The starting design is a nanobody directed at a helix-turn-helix transcriptional regulator from Actinomycetes, and the model cannot place it on that target with any confidence. All structures here are computer-generated, and every effect on binding is predicted from their interfaces rather than measured.

Target: MTLMDTMTRPTLTRRERVVLARLDEEVTLEEIARELYVTRNTVKSQVRSVYRKLGISSRAEAVRAAKGLDLR

Starting nanobody: QVQLQESGGGLVQAGGSLRLSCAASEHLAFVNSLGWFRQAPGKEREFVAAIRLSDDSTYYADSVKGRFTISRDNAKRTQYLQMSSLKPEDTAVYYCAASLKRGITTDPSYYLYWGQGTQVTVSS

Co-folded model of the target and the binder:
């Protein structure tokens, strides 16, 4: 891999990182939406995008991903 | 979904060798390091070895240094753990894992993707 290849690899957007940082086993999408001043549908779309980009399917996996990315 | 699958485990006599393989179901675009952990009956899962994908630098637990070698083949999306001079205390279920963390870590809580494990039994 070249330096340019590493610079172009997929990343999470700022909003995706913010949403991912707030996910845990108990929080609802409505609670996250309220904290971020966006709609629940916006949060749901962001969660779906994060899950797709990371290849995950559960809240437990999302929590581990956030820890690995130093978002917590 | 990303899936990891270990192979190559089995029964071996003390002093023997085994090579474990770990294949990924797809390209690991966000992954920065690969590792191996093991868990013996009644013990906690412990770190064995890791390799950083950016430069292939490696790190080993003290208990396996000089005996185990981690490597990878990016084209095959496979990592390997070459185990030599095996001892009965190396008996465990071995797990491959992958981390999004930029640096190597020995803490299993930083590893996102995990295999199901392969048994290694070293007889005396």
């Amino acid at each position: 891999m070249t330096l340019m290849d590493t610079m172009t690899r997929p990343t999470l957007t700022r909003r995706e990182r913010v949403v991912l940082a707030r996910l845990d086993e108990e929080v609802t999408l409505e609670e996250i939406a309220r904290e971020l001043y966006v709609t629940r549908n916006t949060v749901k779309s962001q969660v779906r995008s994060v899950y797709r980009k990371l290849g995950i399917s559960s809240r437990a996996e999302a929590v581990r991903a956030a820890k690995g990315l130093d978002l917590r | 979904q990303v899936q990891l699958q270990e192979s190559g485990g089995g029964l071996v006599q003390a002093g023997g060798s085994l090579r474990l393989s770990c294949a990924a179901s797809e390209h690991l675009a966000f992954v920065n390091s690969l590792g191996w952990f093991r868990q013996a009956p009644g013990k906690e899962r412990e770190f064995v070895a890791a390799i950083r994908l950016s430069d292939d630098s490696t790190y080993y637990a003290d208990s396996v240094k000089g005996r185990f070698t981690i490597s990878r083949d990016n084209a095959k999306r496979t990592q390997y753990l070459q185990m030599s001079s095996l001892k009965p205390e190396d008996t465990a279920v071995y797990y491959c894992a992958a981390s999004l963390k930029r640096g190597i870590t020995t803490d299993p809580s930083y590893y996102l993707y995990w295999g199901q494990g392969t048994q290694v039994t070293v007889s005396s």

Residues are numbered sequentially along each chain, not by an antibody scheme. Each variant mutates the incumbent, the best nanobody so far, and is compared with it.

## Variant 1: R102→E

With R102→E in CDR3, predicted affinity is higher, and this becomes the incumbent. The nanobody now adopts a defined pose, although E102 makes no lasting contact with the target. Contacts cannot explain the gain, but the target is rich in arginine, so reversing a positive charge may ease repulsion at a distance.

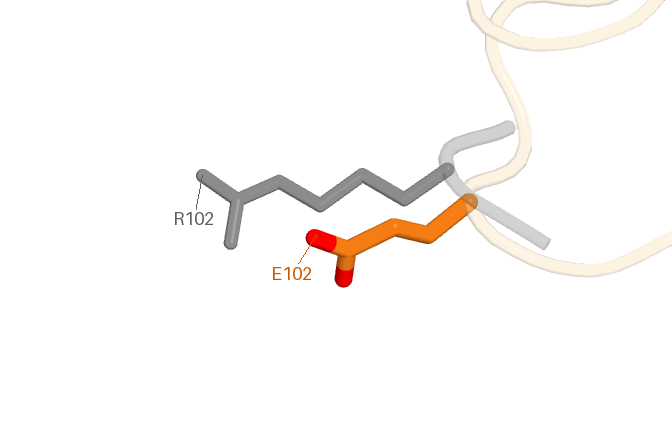
R102→E, with no target residue near enough to draw; in close-ups, old side chains are gray, new ones orange and target residues blue. In every panel, a dashed line is a polar contact in that particular model; the text counts only contacts that most of the models share.

## Variant 2: K101→P

K101→P, also in CDR3, ranks far worse. K101 rests against the target's G68, and with proline there the pose becomes uncertain. Proline removes a long, charged side chain and restricts the backbone, either of which could unsettle the loop.

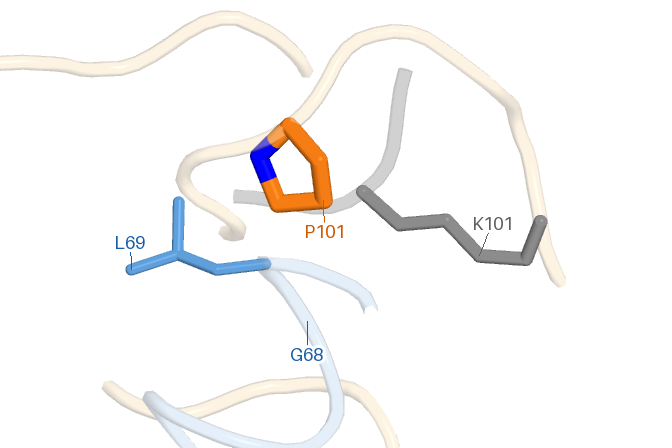
K101→P laid onto the incumbent's pose, near target G68 and L69.

## Variant 3: Y110→N and L112→H

The CDR3 pair Y110→N and L112→H is much less likely to bind, by the model. In the incumbent, Y110 lies against the target's K67, while L112 touches target I56, E61 and A65 and has a backbone hydrogen bond to R64. The variant has no reliable placement. Both replacements are more polar and may cover this surface poorly, but their effects cannot be separated.

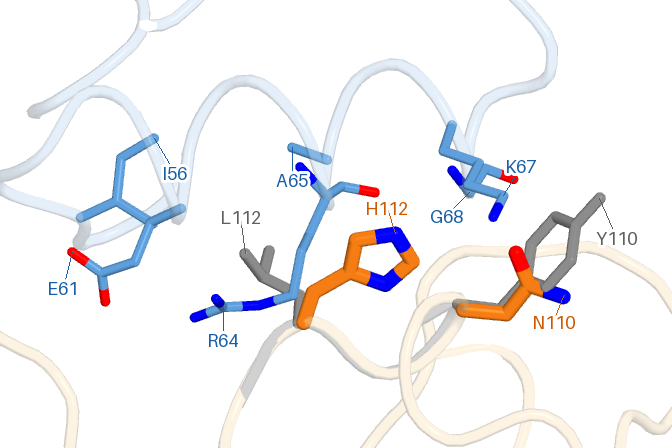
Y110→N and L112→H overlaid on the incumbent's pose, with target I56, E61, R64, A65 and K67.

## Variant 4: A29→I and Y113→M

Combining A29→I in CDR1 with Y113→M in CDR3 lowers predicted affinity sharply. A29 touches the target's P10 and makes a backbone hydrogen bond to its R9, and Y113 hydrogen-bonds to the backbone of target L54. The model can no longer settle on a pose. Methionine lacks tyrosine's hydroxyl, a plausible cause, though the branched isoleucine may contribute.

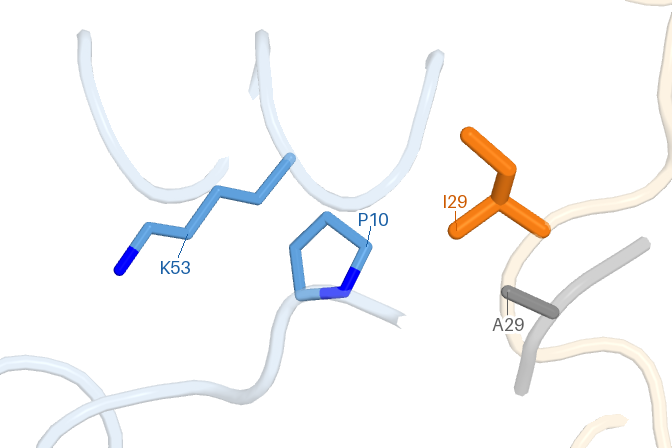
A29→I beside target P10 and K53.

## Variant 5: V31→D and L100→T

V31→D in CDR1 together with L100→T in CDR3 ranks far below the incumbent. V31 only grazes the target's R9, whereas L100 covers a nonpolar patch of target A65, G68 and L69. With both changed, the pose is in doubt. Threonine's hydroxyl may suit that patch badly, and any attraction between the aspartate and R9 fails to rescue the pair.

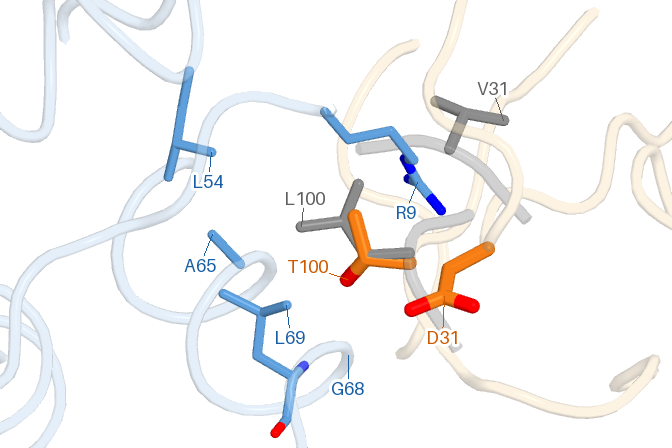
V31→D and L100→T laid onto the incumbent's pose, with target R9, A65, G68 and L69.

## Variant 6: F30→Y and Y110→W

For F30→Y in CDR1 plus Y110→W, predicted affinity is much lower. F30 nestles among the target's P10, T11, L12 and L54, with a backbone hydrogen bond to R9, and Y110 leans on target K67. Both positions stay aromatic, yet no dependable pose emerges. Either a hydroxyl in F30's largely nonpolar site or a bulkier ring at 110 could be responsible.

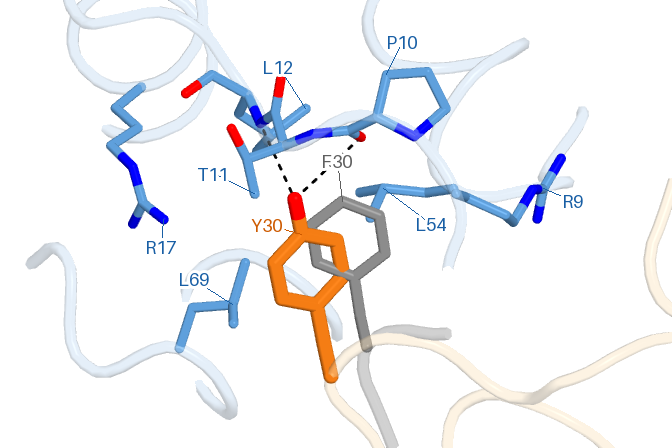
F30→Y among target R9, P10, T11, L12 and L54.

## Variant 7: F30→L

F30→L alone ranks worse. Leucine merely brushes the target's L54, giving up the phenylalanine's hold on R9 through L12. The nanobody's L112 also loses its backbone hydrogen bond to target R64. Hydrophobicity alone seems insufficient here, and the ring's breadth probably lets it span the site.

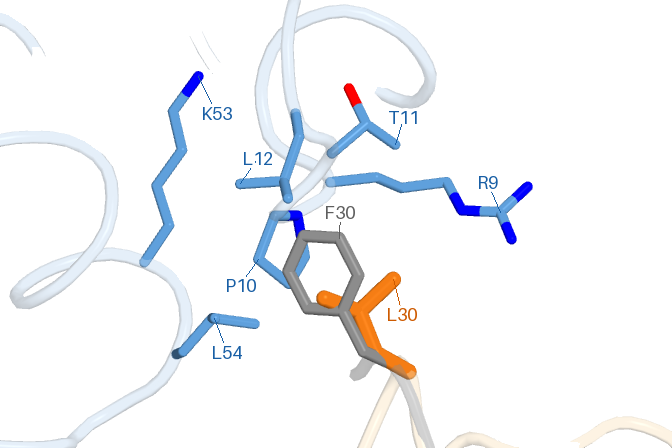
F30→L with target R9 through L12, K53 and L54.

## Variant 8: A29→Y and L100→P

A29→Y with L100→P is more likely to bind, by the model, and takes over as incumbent. Y29 lies against the target's R9 and P10, while the backbone hydrogen bonds from nanobody positions 29 and 30 to R9 disappear. P100 keeps contact with target G68 and L69 but not A65.

Nearby, the nanobody's K101 gains a salt bridge to target D70, and its L112 trades contact with target I56 for packing against R64. The new ring may offer a broader surface, and proline may brace CDR3, but neither can claim the credit alone.

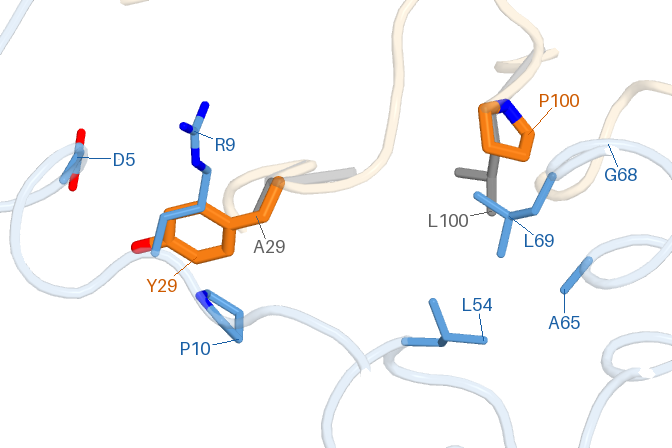
A29→Y and L100→P, with target R9, P10, A65, G68 and L69.

## Variant 9: F30→M

Predicted affinity falls steeply with F30→M. In the incumbent, F30 is surrounded by the target's P10, T11, L12, K53 and L54, and with methionine the model loses track of the pose. As with leucine, a nonpolar chain appears to be a poor substitute for a flat, rigid ring.

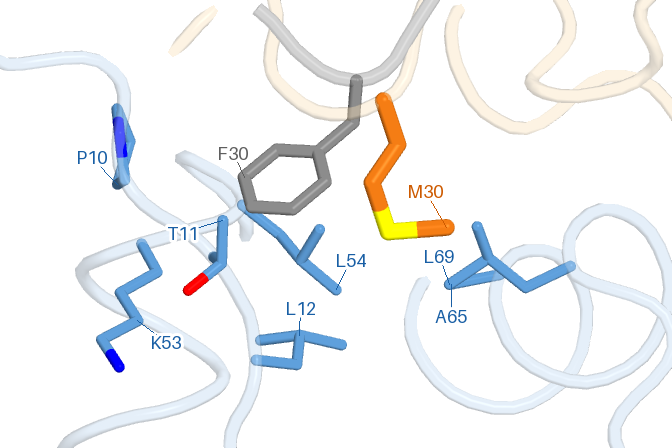
F30→M overlaid on the incumbent's pose, with target P10, T11, L12, K53 and L54.

## Variant 10: Y111→E

Y111→E in CDR3 ranks much worse. Y111 meets the target only through a backbone hydrogen bond to R64, which glutamate could in principle keep, yet the placement becomes unreliable. The ring may instead support the loop's own shape. Adding negative charge evidently does not help everywhere.

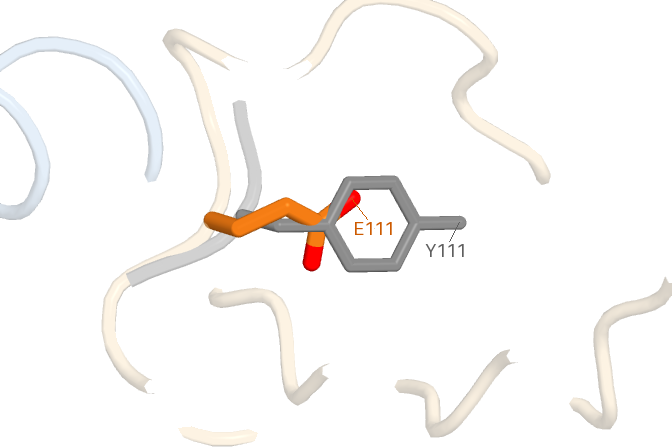
Y111→E laid onto the incumbent's pose, with no target residue near enough to draw.

## Variant 11: G103→E

G103→E in CDR3 has higher predicted affinity and is carried forward. Neither glycine nor glutamate holds a persistent target contact, and the nanobody's L112 even stops packing against target R64, so the contacts leave the gain unexplained. Long-range attraction to the basic target, or a less flexible loop, might account for it.

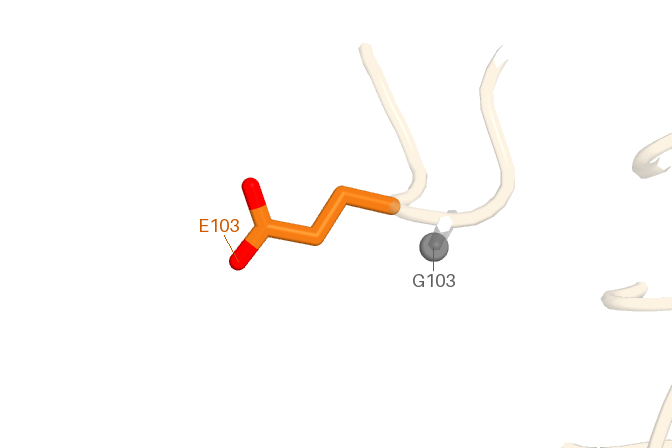
G103→E, with no target residue close enough to show.

## Variant 12: Y29→D and F30→W

The model finds Y29→D with F30→W far less likely to bind. The incumbent's Y29 covers target R9 and P10, and its F30 fills the neighboring site between target P10 and L54. The variant finds no convincing pose. Aspartate gives up a broad ring, and tryptophan may be too large for position 30; either could be enough.

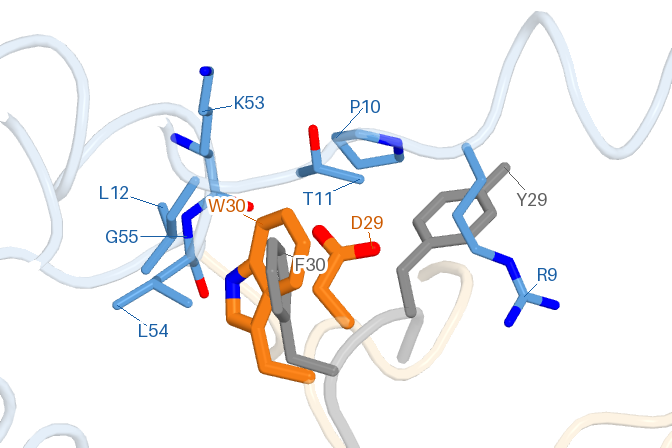
Y29→D and F30→W placed on the incumbent's pose, with target R9 through L12 and K53 through G55.

## Variant 13: P100→V

P100→V ranks worse than the incumbent. Valine touches the same target residues, G68 and L69, so the differences lie elsewhere. The nanobody's K101 loses a backbone-to-backbone hydrogen bond with target G68, and its S109 no longer packs against target K67, although its L112 regains target I56. This suggests that proline helps by holding its neighbors in position.

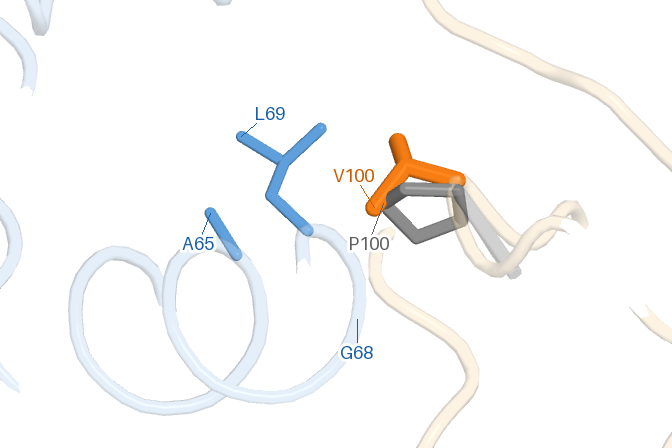
P100→V next to target A65, G68 and L69.

## Variant 14: Y29→W and L112→I

Y29→W paired with L112→I ranks better and becomes the new incumbent. W29 stays on the target's R9 and P10. I112 retains the backbone hydrogen bond to target R64 and the contact with A65, but leaves E61. The nanobody's F30 also loses target T11 and K53, and its K101 loses the backbone bond to target G68.

These losses do not explain an improvement. Tryptophan's larger face may cover R9 and P10 better, but its effect cannot be separated from the isoleucine's.

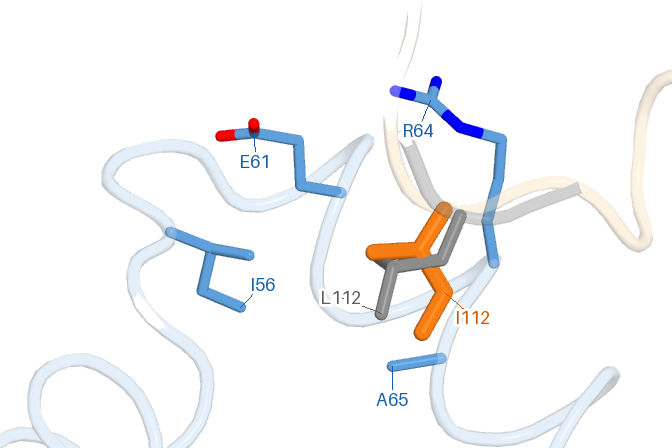
L112→I with target I56, E61, R64 and A65.

## Variant 15: W29→P and P100→V

With W29→P and P100→V, predicted affinity is far lower. P29 reaches the target's P10 but not R9, while V100 still touches target G68 and L69. The nanobody's framework residue V2 stops packing against target G55, and its I112 gains packing against target R64. Valine at 100 already ranked worse alone, and removing the ring at 29 probably adds to the cost.

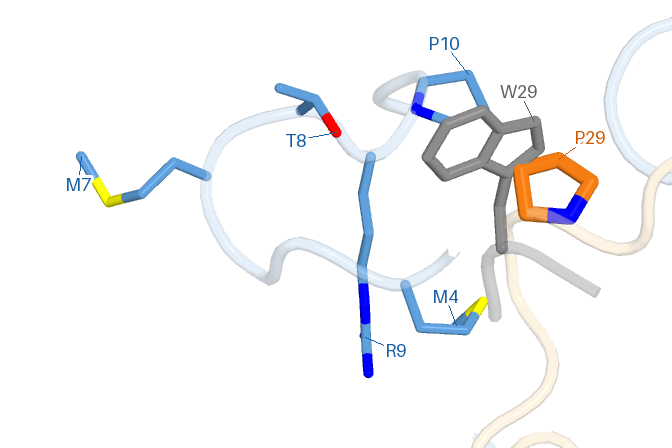
W29→P beside target M4, M7, T8, R9 and P10.

## Variant 16: F30→N and I112→M

F30→N combined with I112→M ranks far worse. The incumbent's F30 sits against target P10, L12 and L54, and its I112 against target A65, with a backbone bond to R64. After the swap, the model cannot place the nanobody reliably. Small, polar asparagine looks ill suited to that nonpolar cluster, though methionine may share the blame.

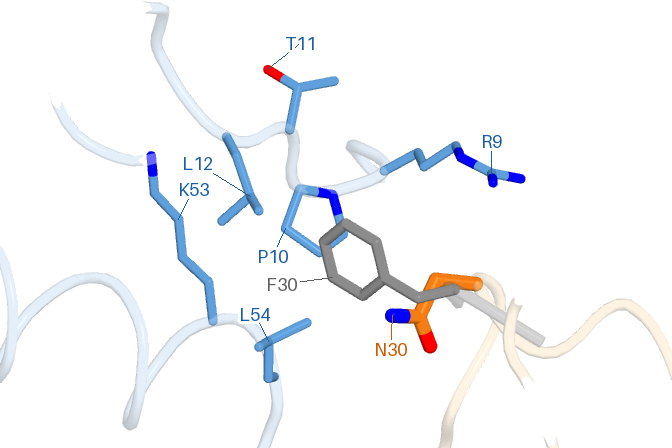
F30→N laid onto the incumbent's pose, with target P10, L12, K53 and L54.

## Variant 17: W29→Q

By the model, W29→Q makes binding much less likely. Glutamine keeps the target's P10 but loses R9, and the nanobody's V2 again loses its packing against target G55. This single mutation shows that tryptophan matters to the prediction, plausibly because its ring can lie along both arginine and proline.

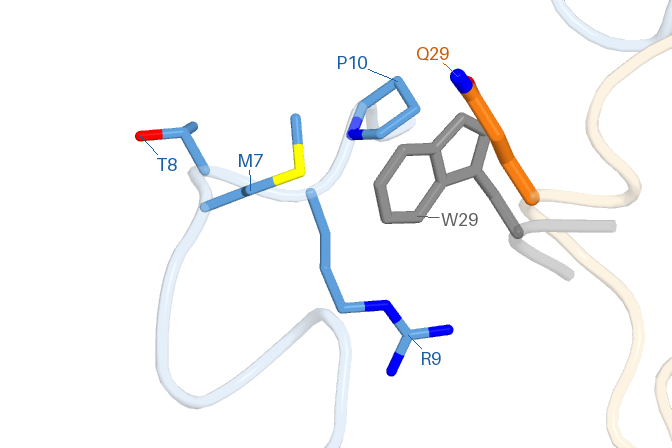
W29→Q with target M7, T8, R9 and P10.

## Variant 18: Y111→W

Y111→W leaves predicted affinity about unchanged, and the incumbent stays. W111 preserves the backbone hydrogen bond to the target's R64. Since tryptophan is tolerated where glutamate is not, this position seems to accept a bulky ring without needing tyrosine specifically.

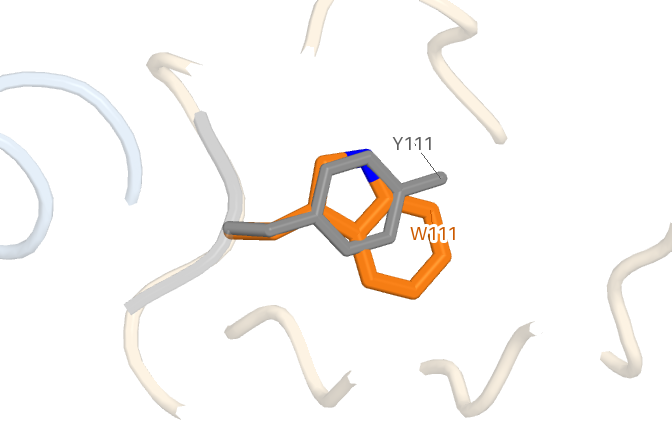
Y111→W, with no target residue within drawing range.

## The final design and what the target wants

Variant 14 is the best overall. It carries A29→W, L100→P, R102→E, G103→E and L112→I, ranks far better than the start, and has a confidently predicted interface.

Final nanobody: QVQLQESGGGLVQAGGSLRLSCAASEHLWFVNSLGWFRQAPGKEREFVAAIRLSDDSTYYADSVKGRFTISRDNAKRTQYLQMSSLKPEDTAVYYCAASPKEEITTDPSYYIYWGQGTQVTVSS

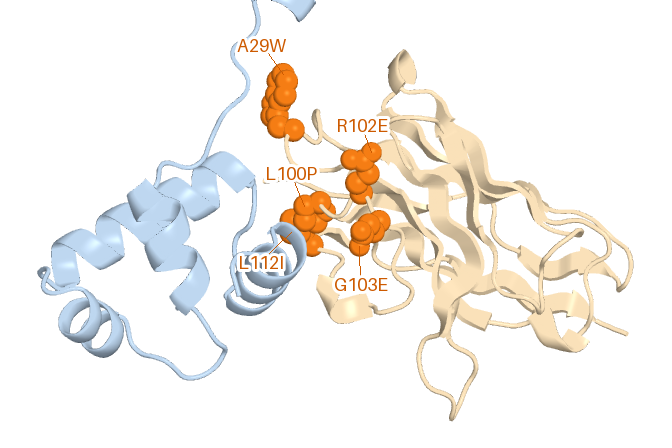
The final complex, with the target pale blue, the nanobody pale orange and side chains that differ from the start as orange spheres.

In CDR1, the predictions favor a large aromatic at 29, over the target's R9 and P10, and phenylalanine at 30, against target P10, L12 and L54. Every variant that replaces F30 ranks worse.

In CDR3, they favor proline over valine at 100, beside target G68 and L69, followed by K101 with its salt bridge to target D70. The nanobody's S109 and Y110 meet target K67. An aromatic at 111 and a branched hydrophobic residue at 112 both hydrogen-bond to target R64 through the backbone, and I112 also touches target A65. The nanobody's Y113 bonds to the backbone of target L54 and rests against I56. Its framework adds hydrogen bonds from Q1 to target S57 and from V2 to target G55.

Glutamate is favored at nanobody positions 102 and 103, away from direct contact. The predictions argue against glutamate at 111, proline at 101 and giving up the ring at 29 or 30. Polar replacements at 100, 110 and 112 also look unpromising, though they appear only alongside other mutations.